# Designing a minibinder against a Campylobacter DUF1287 protein

The target is a DUF1287 domain-containing protein from Campylobacter.

Target sequence: MKKAYKNIDNRLVFNIATYVQCTEFDVSDDTFLPGDIVTWMLPRNLPHIGVISDKFEGQTPLVIHNIGSGVQEENILYNYKITGHFRLK

Starting binder: QSTVEQAYQIVLALEAAYERFGPDNSDSAQSLLEEAQEILDGADDEDAEELAEFGISVEEAKALVKRLQ

Predicted starting complex, target first:
Amino acid sequence: MKKAYKNIDNRLVFNIATYVQCTEFDVSDDTFLPGDIVTWMLPRNLPHIGVISDKFEGQTPLVIHNIGSGVQEENILYNYKITGHFRLK
Amino acid sequence: QSTVEQAYQIVLALEAAYERFGPDNSDSAQSLLEEAQEILDGADDEDAEELAEFGISVEEAKALVKRLQ
């Protein structure tokens, strides 16, 4: 996407896989371990990134992420469409 | 979301992970930091304005990357 490269490069998932050795999981895989990187697509096509916590709410792991106002640790893993799931090697 | 904003968000995610789980010296974590550093090194005035909306300067973001390396 050369003509609008800076403004619409929302393929964070591909950038990670291009530059680092990682295990890339199918987005339908529901096994998340602490330290895993997950990416989402928020409403209005806004990409987002977070890290799987070792804390849970029920059976769902919390997500460590930054929302512009600071780091939050929240139960949001399944609140939005998951677009990527990585485990760094 | 711009490339510089994505790089900064990756760095913030790694910082949060390092605080919770300890530093990660893996080649993959270092490669992500190197990529983020390269993107920040190439930041222009528009990129700087976008980071300013997150309350951080390009130089502060670069310092954070170096601190995690």
């Amino acid at each position: 996407m050369k003509k609008a490269y800076k403004n619409i490069d929302n393929r964070l998932v591909f950038n990670i896989a291009t530059y680092v050795q990682c295990t890339e999981f199918d987005v339908s895989d529901d096994t998340f371990l602490p330290g895993d990187i997950v990416t989402w697509m928020l409403p209005r096509n806004l990409p987002h990134i977070g890290v799987i916590s070792d804390k849970f709410e029920g059976q769902t792991p919390l997500v460590i992420h930054n929302i512009g106002s600071g780091v939050q640790e929240e139960n949001i893993l399944y609140n939005y469409k998951i677009t990527g799931h990585f485990r760094l090697k | 979301q711009s490339t510089v904003e994505q790089a900064y968000q990756i760095v913030l995610a790694l910082e949060a992970a390092y605080e919770r789980f300890g530093p990660d010296n893996s080649d993959s974590a270092q490669s992500l930091l190197e990529e983020a550093q390269e993107i920040l090194d190439g930041a222009d005035d528009e990129d700087a304005e976008e980071l300013a909306e997150f309350g951080i300067s390009v130089e502060e973001a670069k310092a954070l990357v170096k601190r995690l390396q």

None of these binders was made or tested, so every structure and every effect on binding is a prediction.

## Helix 1 and its surroundings

Problem: The starting binder is the first template, the design each round must beat. Its Gln9 only grazes target His48 and Ile49. What does Gln9Tyr do?

Solution: The variant is inferior by the score and is dropped. It has no reliable modelled pose, so contacts cannot explain the loss.

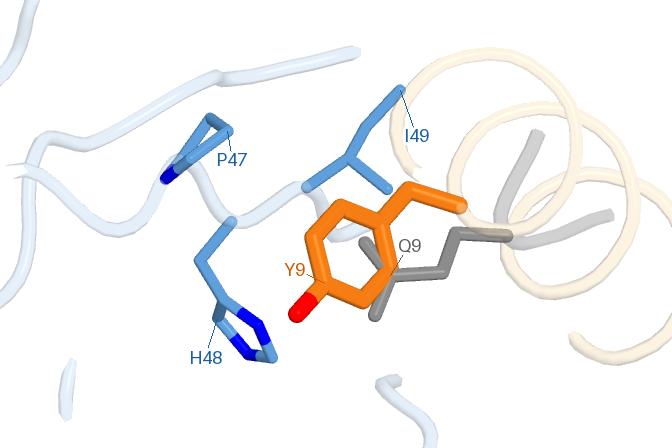
Gln9Tyr near target Pro47, His48 and Ile49, with the old side chain gray, the new one orange and target residues blue. In every panel, a dashed line is a polar contact in that particular model; the description keeps to bonds found in a majority of the models.

Problem: Binder Arg20 forms salt bridges with target Asp54 and Glu73 and rests against Ile64 and the like-charged Lys55. How does Arg20Gln fare?

Solution: By the score it is far inferior, and its placement is uncertain. Neutral glutamine cannot form either salt bridge, which probably outweighs any relief from repulsion.

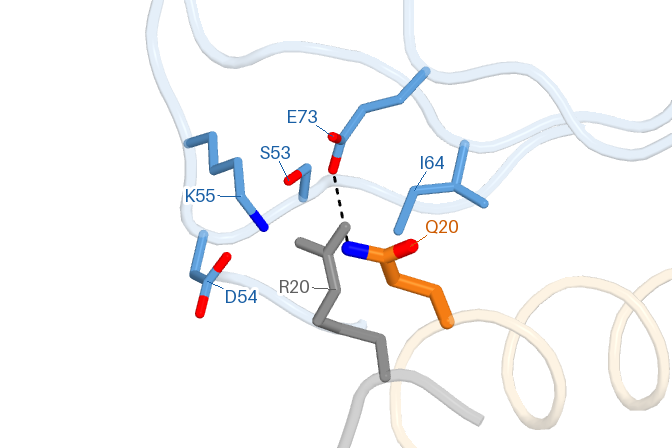
Arg20Gln near target Asp54, Lys55, Ile64 and Glu73.

Problem: Arg20Lys offers the same two target acids a different positive side chain. What follows?

Solution: This variant is inferior by the score, with no dependable pose. The smaller loss suggests that charge helps, but that arginine's reach and broad hydrogen-bonding tip matter too.

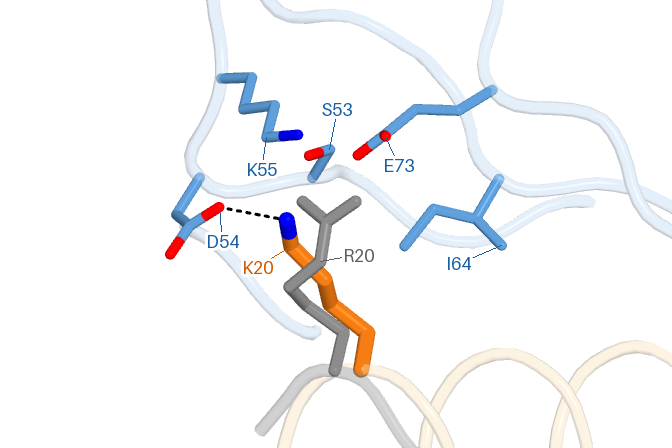
Arg20Lys near target Asp54, Lys55, Ile64 and Glu73.

Problem: Binder Leu14 brushes target Leu88, while binder Phe21 lies against target Pro34, Gly35, Ser53 and Asp54. What comes of Leu14Phe + Phe21Tyr?

Solution: The pair is far inferior by the score and cannot be placed reliably. Both side chains grow, so crowding is plausible, but either mutation could be responsible.

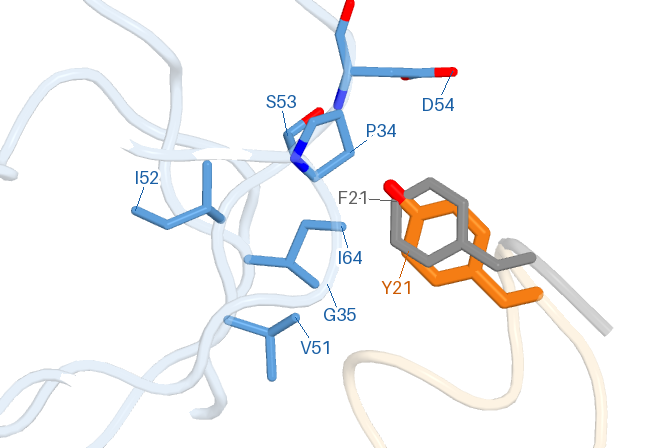
Phe21Tyr near target Pro34, Gly35, Ser53 and Asp54.

Problem: Phe21Val replaces the ring on that Pro34 and Gly35 patch of the target with a small, branched side chain. How does it compare?

Solution: It proves far inferior by the score, and no clear pose emerges. Glycine leaves backbone exposed for a flat ring to cover, and valine probably cannot span that surface.

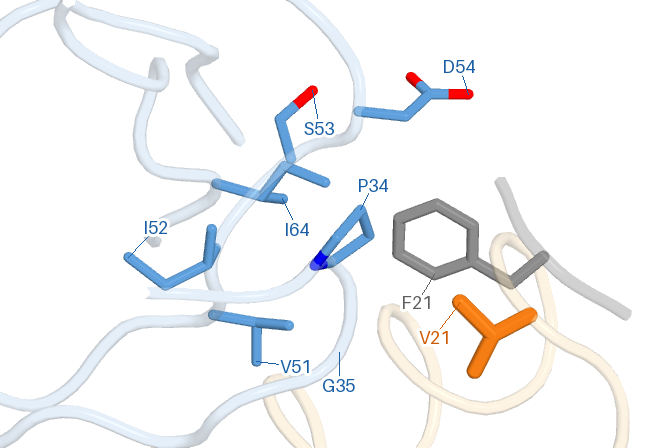
Phe21Val near target Pro34, Gly35, Ser53 and Asp54.

Problem: Binder Ala17 sits against target Val51, and Ala29, in binder helix 2, skims target Leu88. What is the effect of Ala17Asp + Ala29Val?

Solution: The result is far inferior by the score, with the pose unresolved. Burying a charge against valine would be costly, although this round does not separate the mutations.

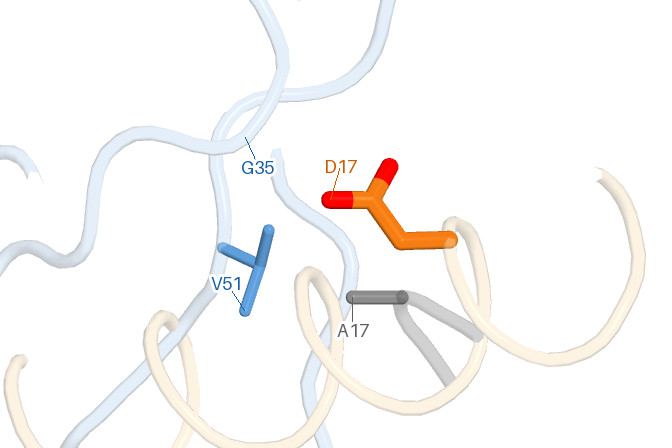
Ala17Asp, laid onto the template's pose, near target Gly35 and Val51.

Problem: Binder Gln6 makes only glancing contact with target Asp9, Asn10, Leu12 and Asn15. What happens with Gln6Phe?

Solution: The two designs are about level by the score, so the template keeps Gln6. The ring meets target Pro47 and His48, and binder Asp24 and Ser26 gain contacts. However, binder Ile10 leaves target Leu12, and binder Ser28 loses its hydrogen bonds to the target backbone. Gains and losses may cancel.

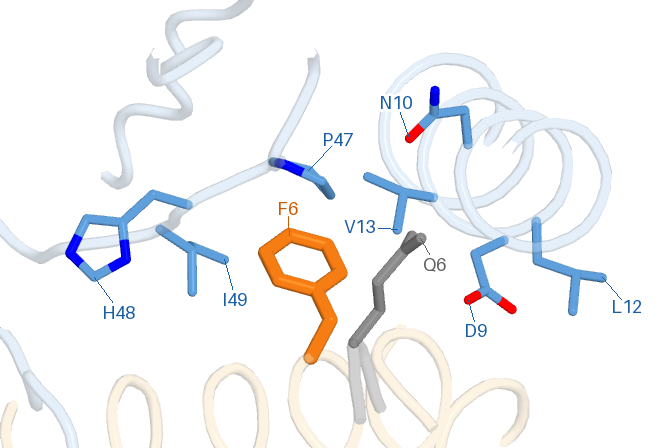
Gln6Phe with target Asp9, Asn10, Leu12, Pro47 and His48.

Problem: Gln9Tyr + Phe21Tyr changes both the light contact with target His48 and Ile49 and the ring on target Pro34 and Gly35. Where does this combination land?

Solution: It is far inferior by the score and lacks a trustworthy pose. The loss exceeds that of Gln9Tyr alone, suggesting that the site around binder position 21 has trouble accommodating an added hydroxyl.

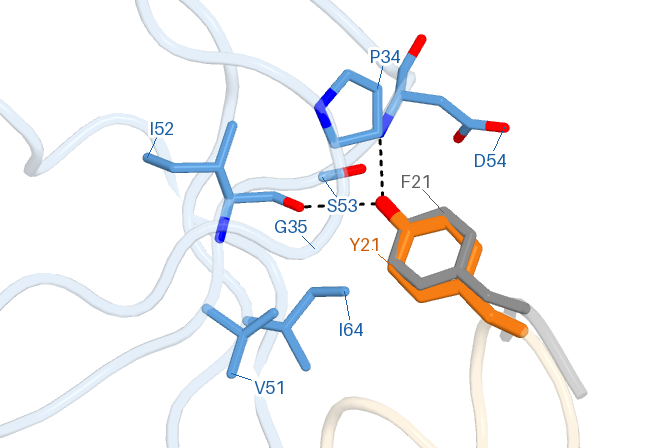
Phe21Tyr beside target Pro34, Gly35, Val51 and Ser53.

Problem: Binder Ala16 touches target Val71 with its lone methyl group. What does Ala16Ile bring?

Solution: This design is superior by the score and becomes the template. Binder Ile16 nestles against Val51, Ile64 and His65 on the target's strands, probably filling hydrophobic space that alanine leaves open. The pose shifts: binder Thr3 reaches target Tyr5, while some contacts lapse, including the packing of binder Arg20 against target Lys55.

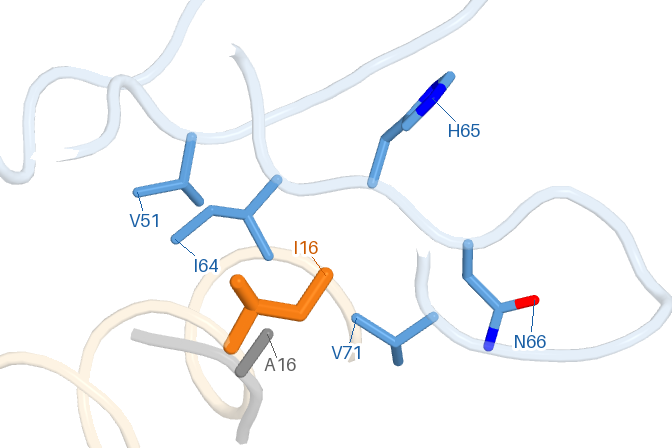
Ala16Ile with target Val51, Ile64, His65 and Val71.

## The N-terminus and helices 1 and 2

Problem: Gln1, in the binder's opening loop, leans on target Pro47. How does Gln1Val do?

Solution: By the score it is far inferior to the new template, and its binding mode is uncertain. Valine may lack the reach or polarity that this end of the chain needs.

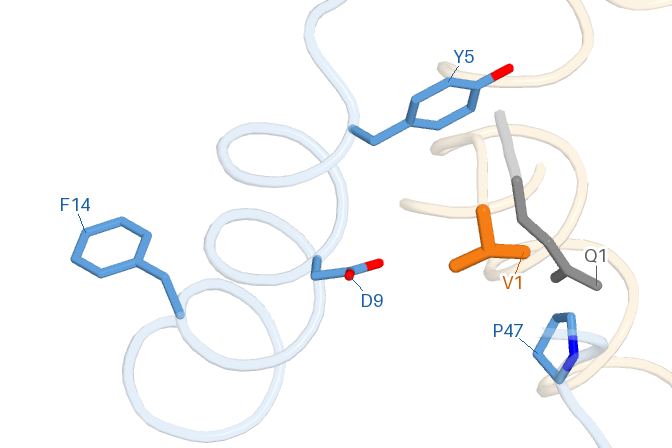
Gln1Val with target Tyr5, Asp9, Phe14 and Pro47.

Problem: Ser28, in binder helix 2, now contacts target Phe25 and Leu88. What results from Ser28Pro?

Solution: The mutation is inferior by the score. In a shifted pose, proline hardly reaches target Leu88, binder Asp24 replaces Ser26 against target Lys89, and binder Gln6 meets target Leu12. A rigid ring with no hydroxyl probably fits these target loops less well than serine.

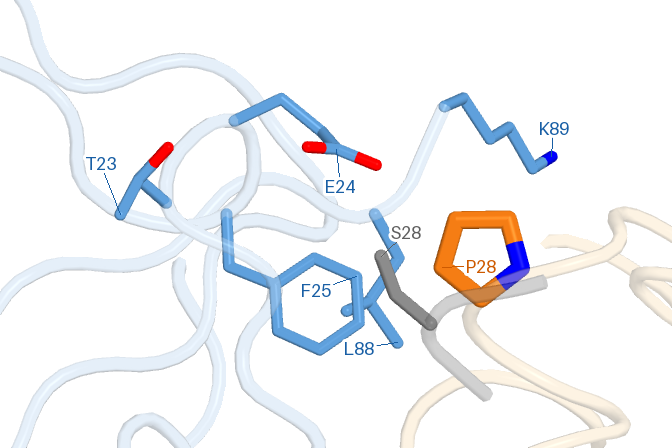
Ser28Pro near target Phe25, Leu88 and Lys89.

Problem: In helix 1, binder Glu5 has no lasting target contact, and binder Ile10 touches the target's Ile16. How does Glu5Gln + Ile10Met compare?

Solution: The pair is superior by the score, and both mutations enter the template. Binder Gln5 still has no steady partner, while Met10 settles against target Ile37. As the pose shifts, binder Gln6 and Ser28 gain hydrogen bonds to the target backbone, though the salt bridge from binder Asp44 to target Lys6 is among the losses. Flexible methionine may fit this hydrophobic surface better, but removing a charge could also contribute.

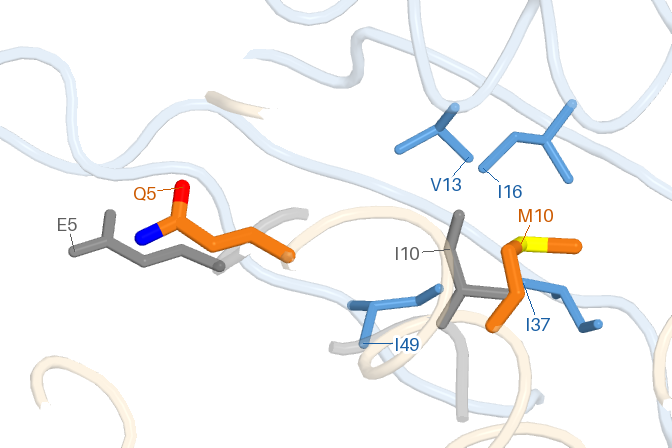
Glu5Gln + Ile10Met with target Val13, Ile16, Ile37 and Ile49.

Problem: Binder Gln1 still rests on target Pro47. What does Gln1Tyr change?

Solution: The variant is far inferior by the score. Tyrosine keeps that contact and even adds a hydrogen bond to the proline's backbone, so the contacts do not explain the result.

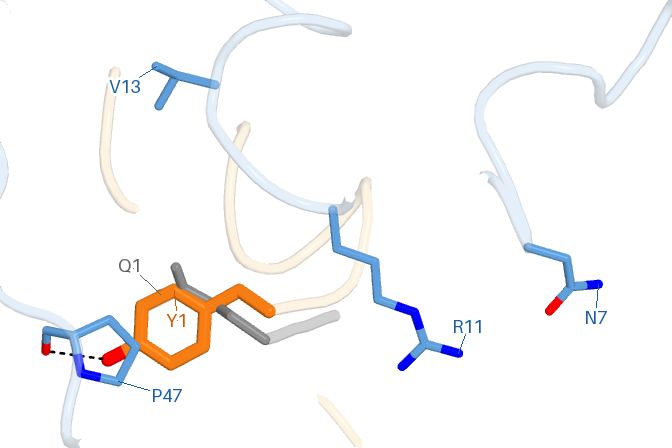
Gln1Tyr with target Asn7, Arg11, Val13 and Pro47.

Problem: Binder Ala17 now only brushes target Val51. Binder Ser28 touches target Gln21 and Leu88 and hydrogen-bonds to the former's backbone. What about Ala17Pro + Ser28Asn?

Solution: Together they are far inferior by the score, with no credible pose. Proline may distort helix 1, and asparagine may not reproduce serine's hydrogen bond, but their effects cannot be told apart.

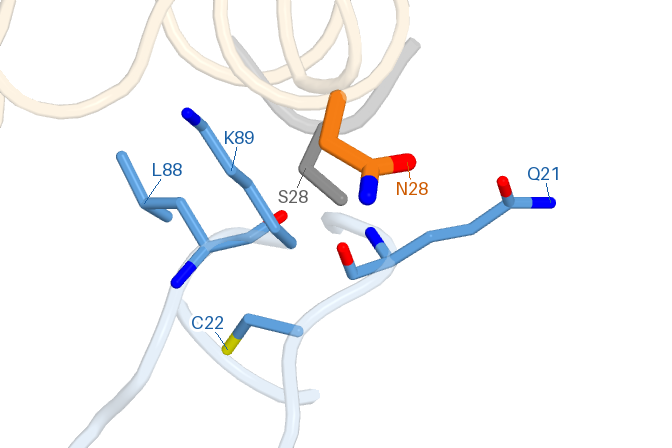
Ser28Asn, laid onto the template's pose, near target Gln21, Cys22, Leu88 and Lys89.

Problem: Binder Phe21 continues to cover target Pro34, Gly35, Ser53 and Asp54. How does the polar Phe21Asn fare?

Solution: It comes out far inferior by the score and has no settled placement. Taken with the valine and tyrosine variants, this suggests that the patch prefers a broad, wholly nonpolar ring.

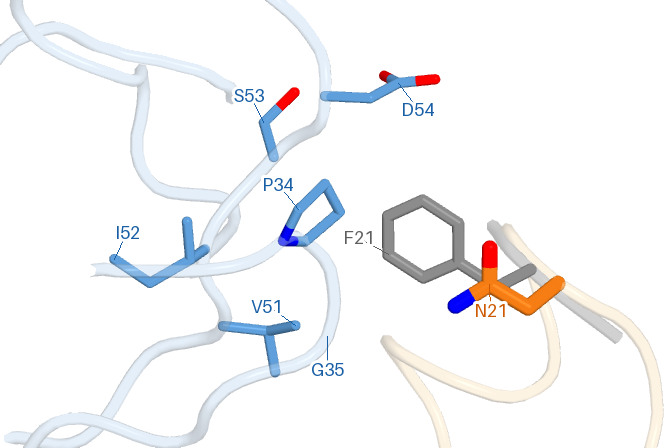
Phe21Asn, laid onto the template's pose, near target Pro34, Gly35, Ser53 and Asp54.

Problem: Ser2, in the binder's opening loop, has no consistent partner on the target. What follows from Ser2Gln?

Solution: By the score, the longer side chain is inferior. It reaches target Leu12, and binder Gln9 gains a hydrogen bond to the backbone of target Pro47. Yet the shifted pose takes binder Gln1 off that proline and binder Met10 off target Ile37, apparently a poor trade.

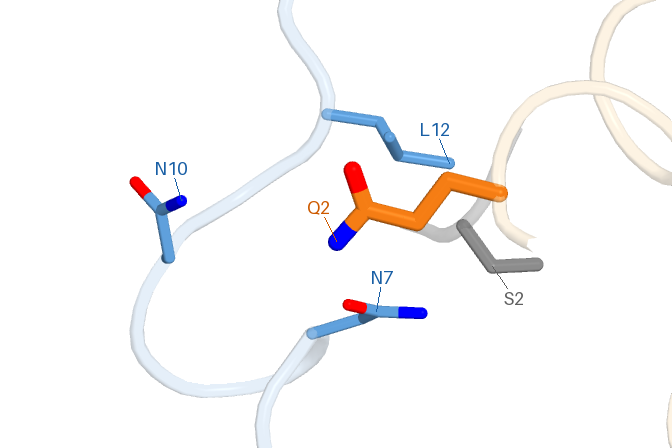
Ser2Gln near target Asn7, Asn10 and Leu12.

Problem: Ala13, midway along binder helix 1, fits against target Ile37 and Ile49. What is the outcome of Ala13Pro?

Solution: The design is far inferior by the score and cannot be positioned with confidence. Proline lacks the backbone amide hydrogen that a helix uses, so it probably disrupts helix 1 where it crosses the target's strands.

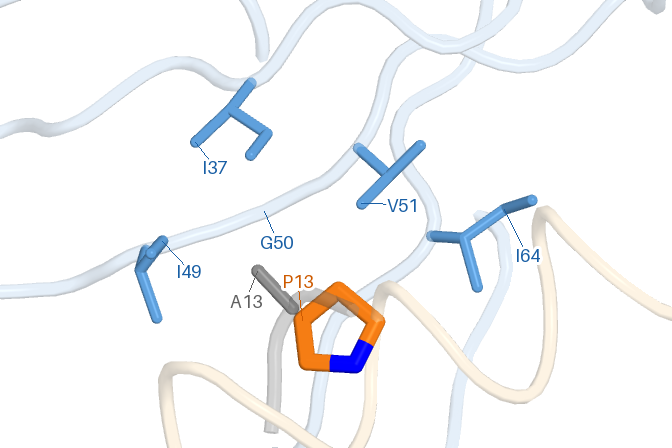
Ala13Pro near target Ile37, Ile49 and Val51.

Problem: On binder helix 2, Asp27 lightly touches target Gln21, and Glu35 does the same to target Tyr19. How does Asp27Phe + Glu35Val turn out?

Solution: This pair is far inferior by the score, leaving the pose in doubt. Such faint contacts explain little, though exchanging two charged residues for hydrophobic ones might unsettle the helix.

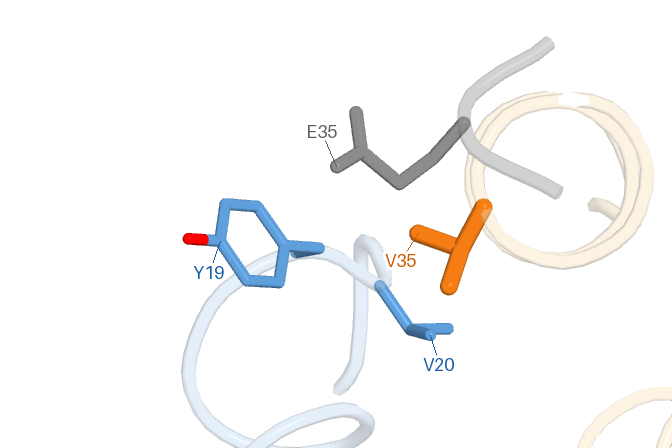
Glu35Val near target Tyr19 and Val20.

Problem: Thr3, at the start of binder helix 1, grazes target Lys6 and the target's Ile16. What does Thr3Pro do?

Solution: It is superior by the score and joins the template. Proline lies against target Tyr5 and Phe14. Binder Gln6 moves its hydrogen bond from the backbone of target Val13 to that of Phe14 and meets the target's Ile16, while binder Met10 adds target Phe86. Proline is well tolerated at the start of a helix, and its ring probably suits these aromatic neighbours.

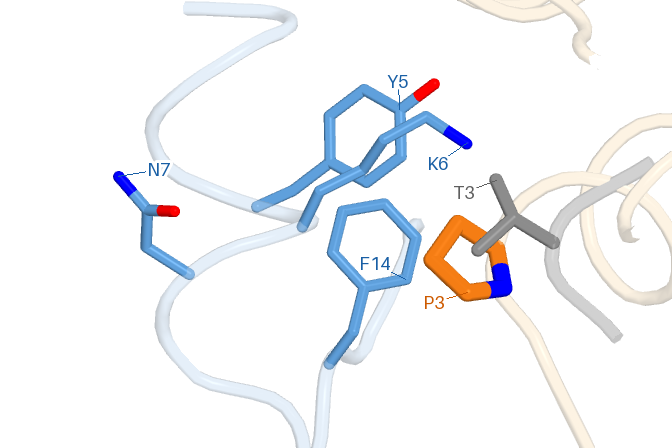
Thr3Pro near target Tyr5, Lys6, Asn7 and Phe14.

## The whole interface

The best design carries Thr3Pro + Glu5Gln + Ile10Met + Ala16Ile. It is far superior to the starting binder by the score, and its interface is predicted with confidence.

Final binder: QSPVQQAYQMVLALEIAYERFGPDNSDSAQSLLEEAQEILDGADDEDAEELAEFGISVEEAKALVKRLQ

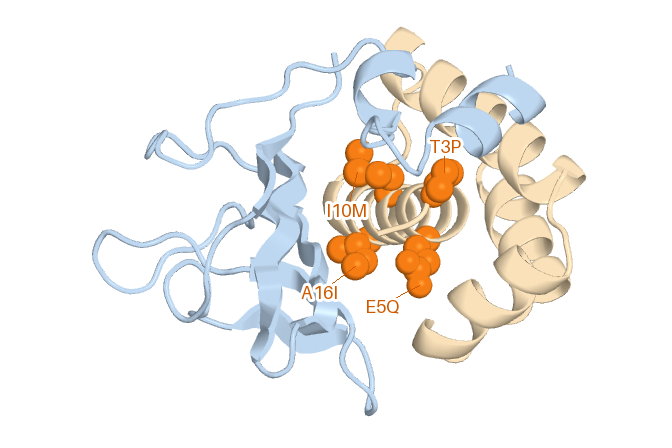
The final complex, with the target pale blue, the binder pale orange and side chains that differ from the start as orange spheres.

The predictions favor an unbroken helix 1 that lays a hydrophobic face on the target's strands. Binder Met10 meets target Ile37 and Phe86, and binder Ile16 meets target Val51, Ile64 and His65, with the binder's small Ala13 and Ala17 fitting alongside. At one end, they favor Arg20, bridging target Asp54 and Glu73, and Phe21, covering target Pro34 and Gly35. At the other, they favor Pro3 against target Tyr5 and Phe14, along with the original Gln1 and Ser2.

Beyond that helix, the best model has the small, polar binder Ser28 hydrogen-bonding to the target backbone. It also places binder Leu32 on target Val20 and pairs binder Asp44 and Asp47 with target Lys6, although no round varies these positions.

The predictions disfavor replacing binder Gln1, Arg20 or Phe21 with any residue tried, even a close relative, as well as tyrosine at position 9 and proline at 13 or 28. Aspartate or proline at 17 and hydrophobic residues at 27 and 35 also look risky, but that evidence comes only from paired mutations.